Client: The target is a BrnT family toxin from Hyphomicrobiales. What is its binding site like?

Consultant: It spans strands, helices and loops, mixing hydrophobic side chains with many charged ones.

Client: Here is the target sequence: MEFEWDEVKRQQVIKERGVDFLYAAGIFEGAILTRIDDRADYGEVRKIALGMVEGECFVVVFTERGDVIRLITAWKGGRHDRSEYQKSIAHRAEENEGGGGAFS

The starting binder is this antibody Fv: VH: QITLKESGPTLVKPTQTLTLTCTFSGFSLSAGPVDISWIRQPPGKALEWLASIDDDGEKFNNPSLKSRLTVTKDTSKNQVVLTMTNMDPVDTATYYCARDYLLFGSNWPFDVWGQGTLVTVSS VL: DIQMTQSPSSLSTSVGDRVTITCRASQGINSHLAWYQQKPGKAPKLLIYAADSLESGVASRFSGSGSGTDFTFTISSLQPEDVATYFCQQNRKFPWTFGQGTKLEIK

Computed backbone of the complex, before any changes:
Amino acid sequence: MEFEWDEVKRQQVIKERGVDFLYAAGIFEGAILTRIDDRADYGEVRKIALGMVEGECFVVVFTERGDVIRLITAWKGGRHDRSEYQKSIAHRAEENEGGGGAFS
Amino acid sequence: QITLKESGPTLVKPTQTLTLTCTFSGFSLSAGPVDISWIRQPPGKALEWLASIDDDGEKFNNPSLKSRLTVTKDTSKNQVVLTMTNMDPVDTATYYCARDYLLFGSNWPFDVWGQGTLVTVSS
Amino acid sequence: DIQMTQSPSSLSTSVGDRVTITCRASQGINSHLAWYQQKPGKAPKLLIYAADSLESGVASRFSGSGSGTDFTFTISSLQPEDVATYFCQQNRKFPWTFGQGTKLEIK
């Protein structure tokens, strides 16, 4: 899995939020929740992912360009996002019964 | 404690430009998944969303008004400014600023509102 | 634009009664629907987000349900302080749009 981003944007988000795109991209190595961000026509399909890295919750806005994931921006998830993740992943585990259709 | 407050003129003449400022405290626009939006409510009528600006400065304007609206931010002053050109008596309304924030399960509900400011457009 | 239609436009009922307000979207909005309470001279207050999720600090007598195009807001037992106008709002797609409101009064 390959990632890209605007490096100026990455440095800005580190400075403003303490979130590094390189670190937040780690959510794609585990189970994630995704939805399409179709609030507006962005010129390409923009998606939002919710996932965990080392017990921290992240929200990542991204696009897919071929086999490359382009990160647009990222934040630490709040209490509601963490709760949504935990609930949704528990439901998946019950349905899959160890099948673990986990993202890797 | 999170607060938003609208400020600006309460009386504007037709054709003039309205400038409203939303001053907020208790959060940073740059530190989280939040937007500031402008919404108006004509007396006795439904709310109408006008414009939003996010932490990255990305802007969204109501298409019915887009040529009349400019929204800008000054993160260092915790302010968002709405400019609306060519005011008309039909634009008389209470103008609110409101915060919306990203929830993965929902698109940006308006969780905190300013008290609103009535702007009257009259000769 | 996604049009939001509320019903009824006004409602008068008694303390303790169950209140039901409906909201219909002109196209599918999944669960991207919020409900607000607005008292005279005040800003709206968020009650329900994501169609059925109660905002923090909001009394448990308020609830929401629905998905797609048809949504319901319920007050399980009306209290005197619930006299207000209630609005739905879609936040699926820009422009954000609101229902015209339901004015709730007590007999």

Consultant: I mark binder residues HC for heavy chain or LC for light chain; unmarked residues are the target's. Numbering is sequential along each chain. Every structure and binding outcome here is computed, not measured.

Client: What happens with HC L102D? The leucine rests against W75.

Consultant: The predicted effect is strongly negative. The design has no reliable bound pose, probably because a charged carboxylate suits this aromatic surface poorly.

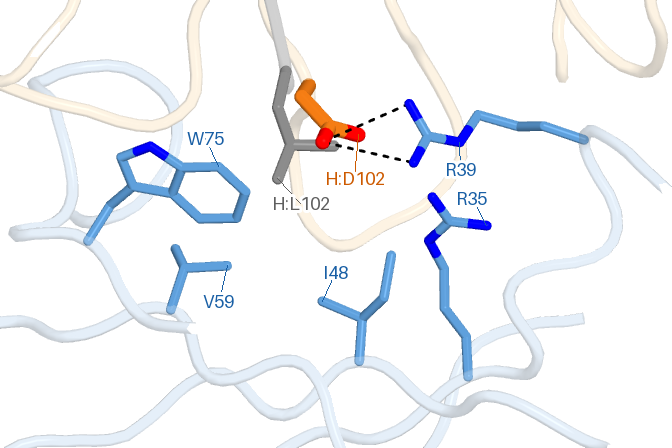
HC L102D near I48 and W75, with the old side chain gray, the new one orange and target residues blue. Each close-up shows one of several predicted models, with close polar atoms joined by dashes; the description keeps to bonds found in a majority of the models.

Client: HC D55 forms a salt bridge with R17. How does HC D55E do?

Consultant: It is predicted to bind far more weakly, with no dependable placement on the target. The charge is unchanged, so the extra methylene may be hard to accommodate.

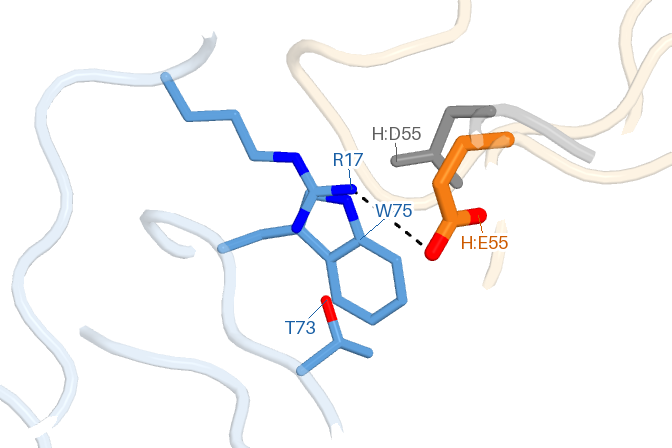
HC D55E with target R17, T73 and W75.

Client: What about HC P33G, in the first heavy-chain binding loop, where proline lies against W75?

Consultant: That is computed to be favorable and becomes the running best. Glycine only grazes W75, but HC D56 gains contact with T73. Removing the rigid ring may let the neighboring loops settle better.

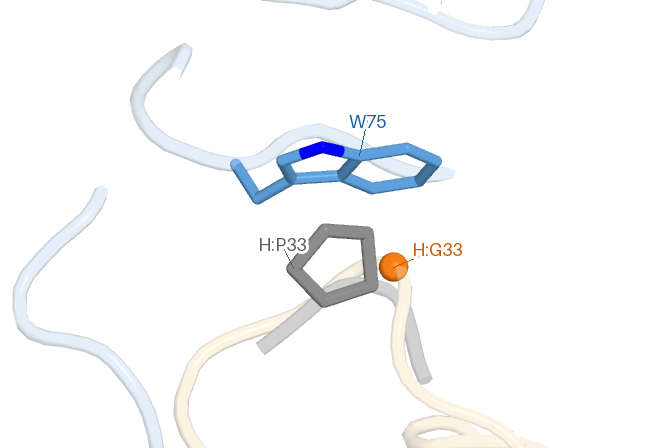
HC P33G beside target W75.

Client: HC N107, in the third heavy-chain loop, touches R39. What does HC N107W do?

Consultant: Its predicted effect is negative, although tryptophan reaches R35, D37, R39 and I48. The added contacts don't explain the loss; perhaps fitting the large ring causes strain.

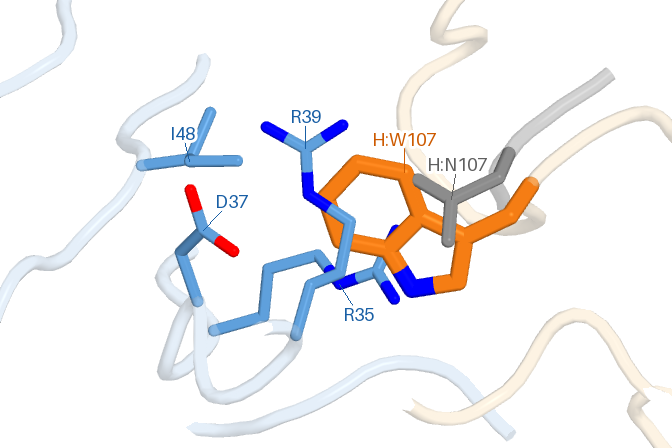
HC N107W among target R35, D37, R39 and I48.

Client: LC W96 also leans on R39. And LC W96E?

Consultant: The design is predicted to bind more weakly. Glutamate finds no lasting partner, and HC D56 loses its contact with T73. An acid near an arginine need not pair with it, and an unpaired charge may be costly here.

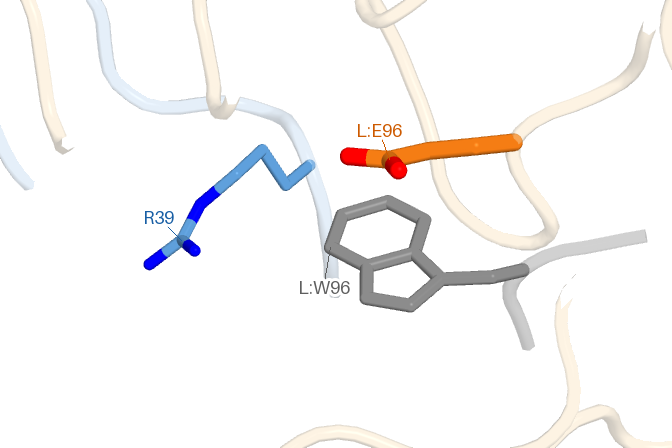
LC W96E beside target R39.

Client: Take HC G32F/L102Y. The glycine skims R17 and W75, while the leucine now contacts R39, I48 and W75.

Consultant: The pair is computed to be very unfavorable, and no convincing complex emerges. Crowding is plausible, but I can't assign it to either new ring.

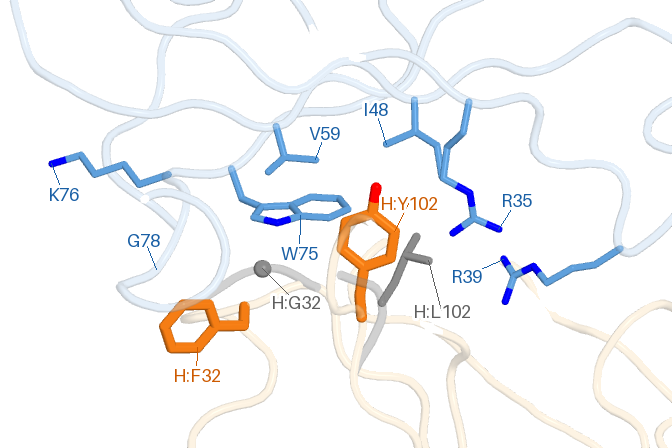
HC G32F/L102Y with target R39, I48 and W75.

Client: How about HC L102F/L103S? The first leucine has those same contacts; the second touches H80 and makes a backbone hydrogen bond to R35.

Consultant: The predicted effect is neutral, so neither edit is kept. Phenylalanine retains the contacts and adds D37, while serine keeps the backbone bond but loses H80. Both edits may be tolerated, or their effects may cancel.

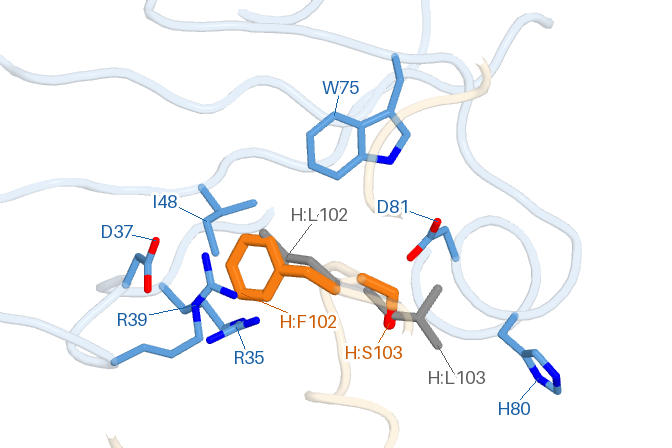
HC L102F/L103S with target R35, D37, W75 and H80.

Client: HC G33 hardly reaches W75. What comes of HC G33D?

Consultant: It is predicted to bind much more weakly. Aspartate gains nothing on W75, HC L102 loses I48, and HC D55 ends up near the like-charged E16. The added acid probably displaces the surrounding loops.

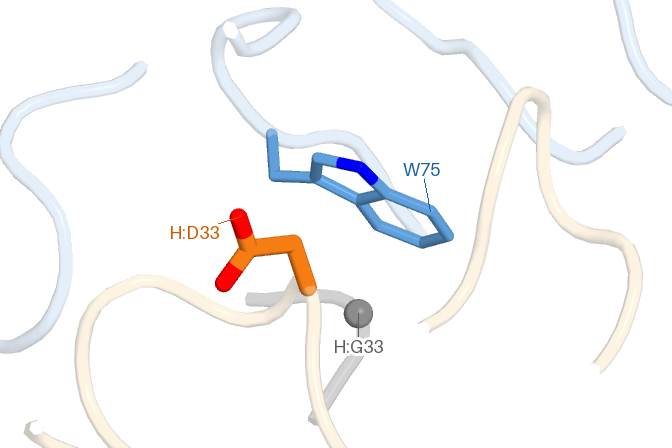
HC G33D beside target W75.

Client: And HC D55G, at the aspartate that pairs with R17?

Consultant: The predicted effect is positive, and the running best now carries HC P33G/D55G. Glycine only brushes E16 and R17, while LC K93 gains a hydrogen bond to the D38 backbone. Extra room, or less negative charge near E16, may outweigh the lost salt bridge.

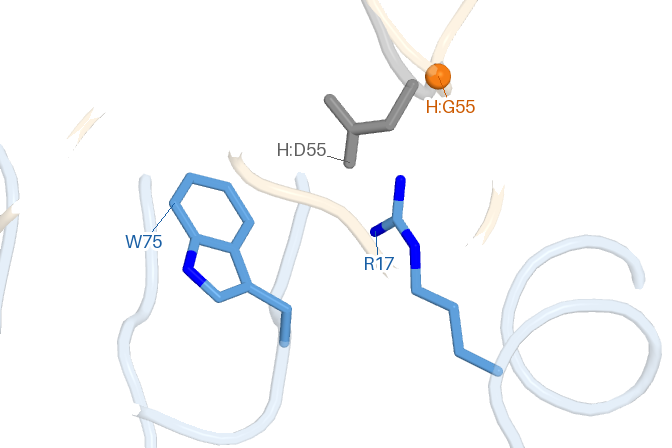
HC D55G with target R17 and W75.

Client: HC W108 sits against H80. What does HC W108Y change?

Consultant: Predicted binding is about the same, so tryptophan stays. Tyrosine scarcely meets H80, suggesting that this contact contributes little.

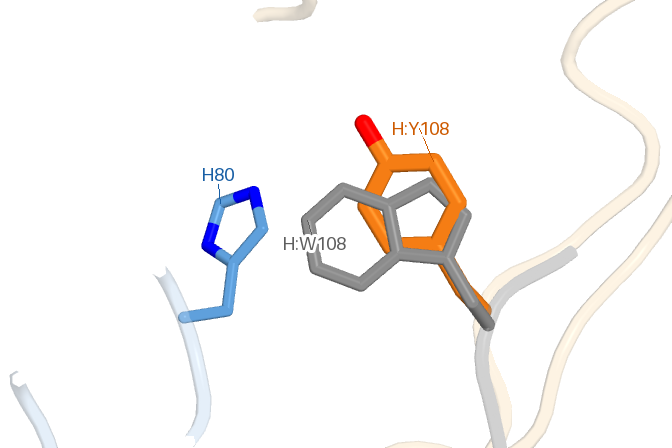
HC W108Y beside target H80.

Client: Consider HC G32I/LC R92A. The glycine lightly touches R17 and W75, and the arginine forms a salt bridge with D38.

Consultant: This is computed to be highly unfavorable. Isoleucine adds no firm contact, alanine cannot make the bridge, and HC D56 comes away from T73. Losing the charge pair is a likely cause, though the edits aren't separated.

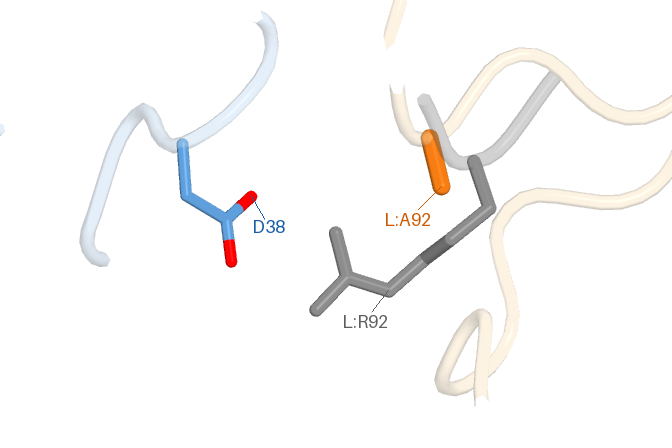
LC R92A beside target D38.

Client: What of HC F104Y/LC K93W? The phenylalanine nestles among L33, T34, R35, I48, A49 and L50, with backbone hydrogen bonds to R35 and D81. The lysine touches R39 and bonds to the D38 backbone.

Consultant: The predicted effect is negative. Tyrosine adds a hydrogen bond to the T34 backbone but loses A49 and the R35 bond. Tryptophan gives up both lysine interactions, and HC L103 also loses its bond to R35. Either edit could be responsible.

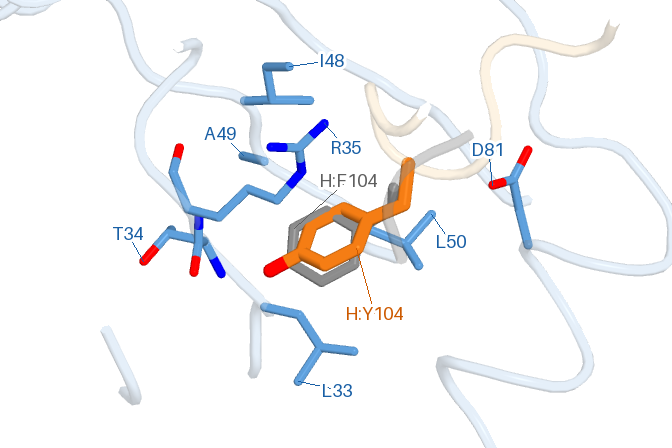
HC F104Y among target L33, T34, R35, I48 and L50.

Client: Back at the tryptophan against R39, how does LC W96G fare?

Consultant: It is computed to be roughly neutral and isn't kept. Glycine makes no stable contact and two backbone bonds to R35 disappear, while HC F60 gains A40 and HC Y101 gains H80. The ring seems dispensable, so glutamate's earlier penalty probably comes from its charge.

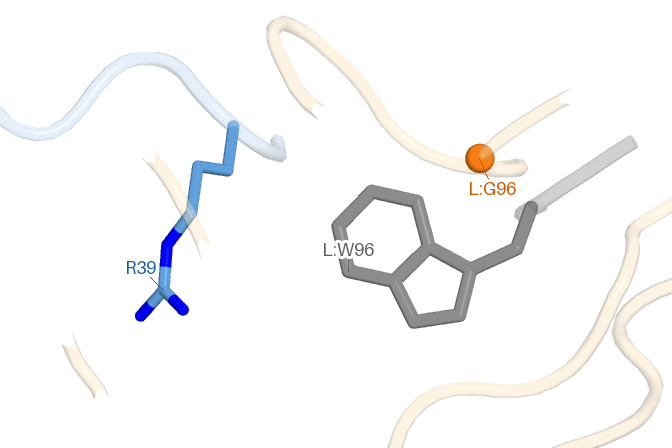
LC W96G beside target R39.

Client: And HC G33T/G105N? The first glycine grazes W75, the second R35 and E84.

Consultant: That design is predicted to bind more weakly. Threonine meets W75 and asparagine meets E84, but HC L102 loses I48. One or both positions may need glycine's small size or flexibility.

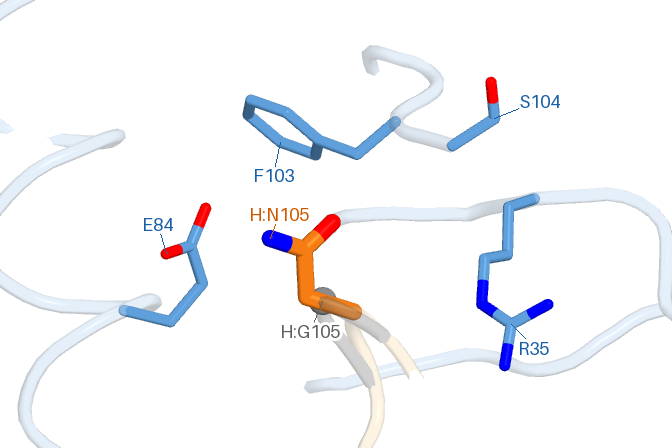
HC G105N with target R35 and E84.

Client: HC G33L/D56N changes that glycine by W75 and an aspartate that bridges to K9 and R17 and hydrogen-bonds to T73. What follows?

Consultant: The predicted effect is sharply negative, leaving no trustworthy pose to inspect. Leucine may crowd W75, and neutral asparagine cannot form salt bridges, but their separate shares are unknown.

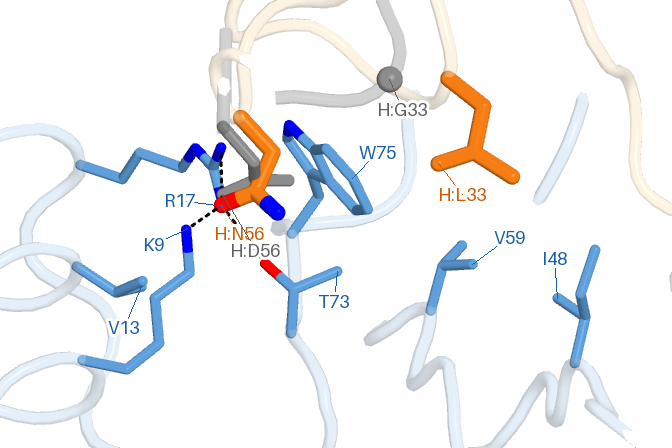
HC G33L/D56N with target K9, R17, T73 and W75.

Client: HC S30 touches E16, and its backbone bonds to R17. What about HC S30Y?

Consultant: Predicted binding is essentially unchanged, so the running best stands. Tyrosine keeps both interactions, probably because a backbone bond asks little of the side chain.

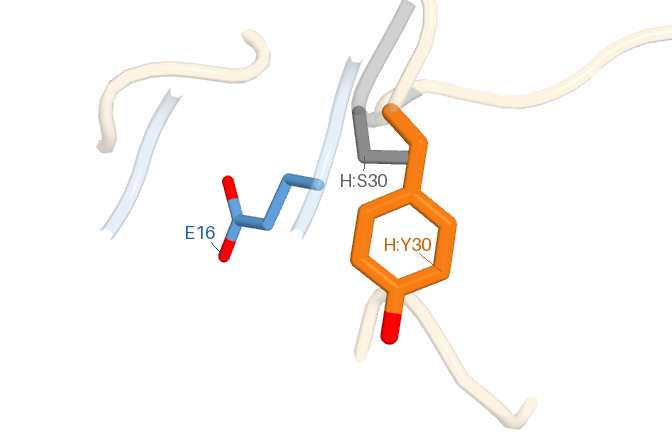
HC S30Y beside target E16.

Client: And HC S30N, from the same serine by E16 and R17?

Consultant: It is computed to be neutral too, and serine stays. Both interactions persist and HC F104 picks up E84. The position appears tolerant.

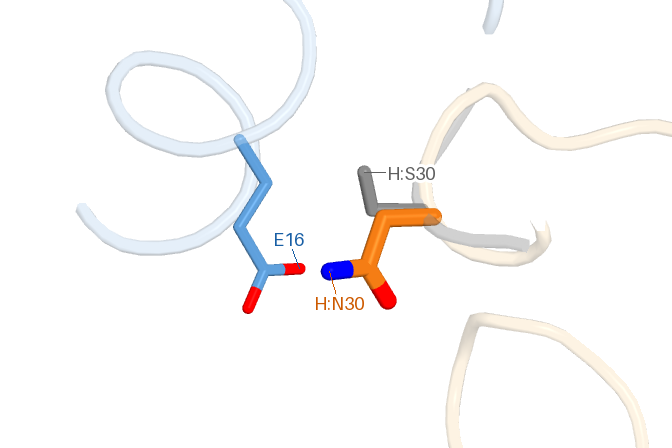
HC S30N beside target E16.

Client: How does HC D35E/F104Y do? The aspartate only just reaches R39, while the phenylalanine occupies the strand patch around L33, I48 and L50.

Consultant: It is predicted to bind more tightly and becomes the running best. Glutamate forms a salt bridge with R39, presumably thanks to its longer reach. Tyrosine keeps the old contacts, adds E84 and hydrogen-bonds to the T34 backbone. The HC G105 backbone also bonds to R35, and HC N107 trades packing against R39 for a hydrogen bond. Neither edit appears alone, and tyrosine also features in an unfavorable pair, so the credit belongs to the combination.

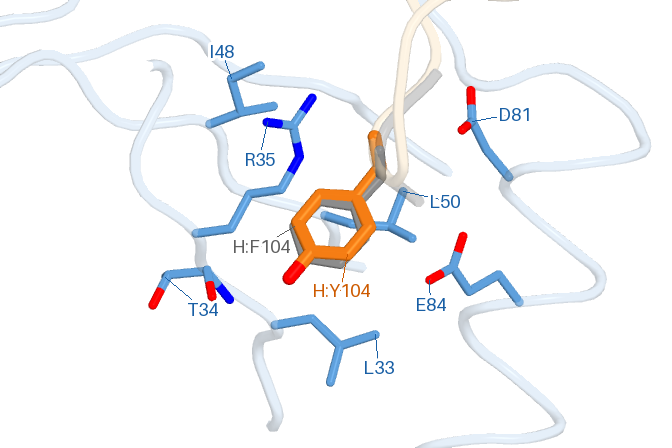
HC F104Y among target L33, T34, R35, I48, L50 and E84.

Client: Which design is best overall?

Consultant: HC P33G/D35E/D55G/F104Y, with the light chain unchanged, is predicted to bind far more tightly than the start, and its modelled interface is confident.

Its sequence is: VH: QITLKESGPTLVKPTQTLTLTCTFSGFSLSAGGVEISWIRQPPGKALEWLASIDGDGEKFNNPSLKSRLTVTKDTSKNQVVLTMTNMDPVDTATYYCARDYLLYGSNWPFDVWGQGTLVTVSS VL: DIQMTQSPSSLSTSVGDRVTITCRASQGINSHLAWYQQKPGKAPKLLIYAADSLESGVASRFSGSGSGTDFTFTISSLQPEDVATYFCQQNRKFPWTFGQGTKLEIK

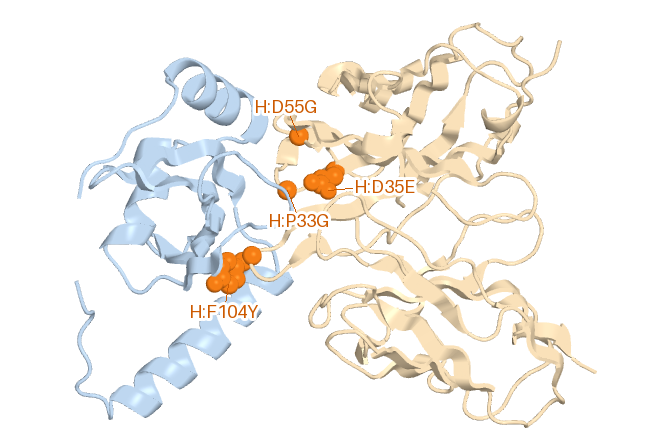
The final complex, with the target pale blue, the binder pale orange and side chains that differ from the start as orange spheres.

Client: So what does this target want from a binder?

Consultant: The predictions favor a hydrophobic center supplied by the third heavy-chain loop: an aromatic ring at HC 104 over L33, I48 and L50, a nonpolar side chain at HC 102 against W75, and backbone hydrogen bonds to R35 and D81. Around it they favor well-placed charges: HC E35 with R39, in combination with HC Y104; HC D56 with K9 and R17; and LC R92 with D38. HC E58 with R46, HC F60 on Y42 and LC F94 on R39 also persist, though no edit tests them.

They favor glycine at HC 33 and HC 55, even at the cost of direct contacts, and tolerate some variation at HC 30 and HC 108. They disfavor acids at HC 33, HC 102 and LC 96, a longer acid at HC 55, and tryptophan at HC 107. Bulk at HC 32 is suspect too, though only from paired edits. On this modelled surface, room to settle and charges that reach their partners seem to count for more than added contact.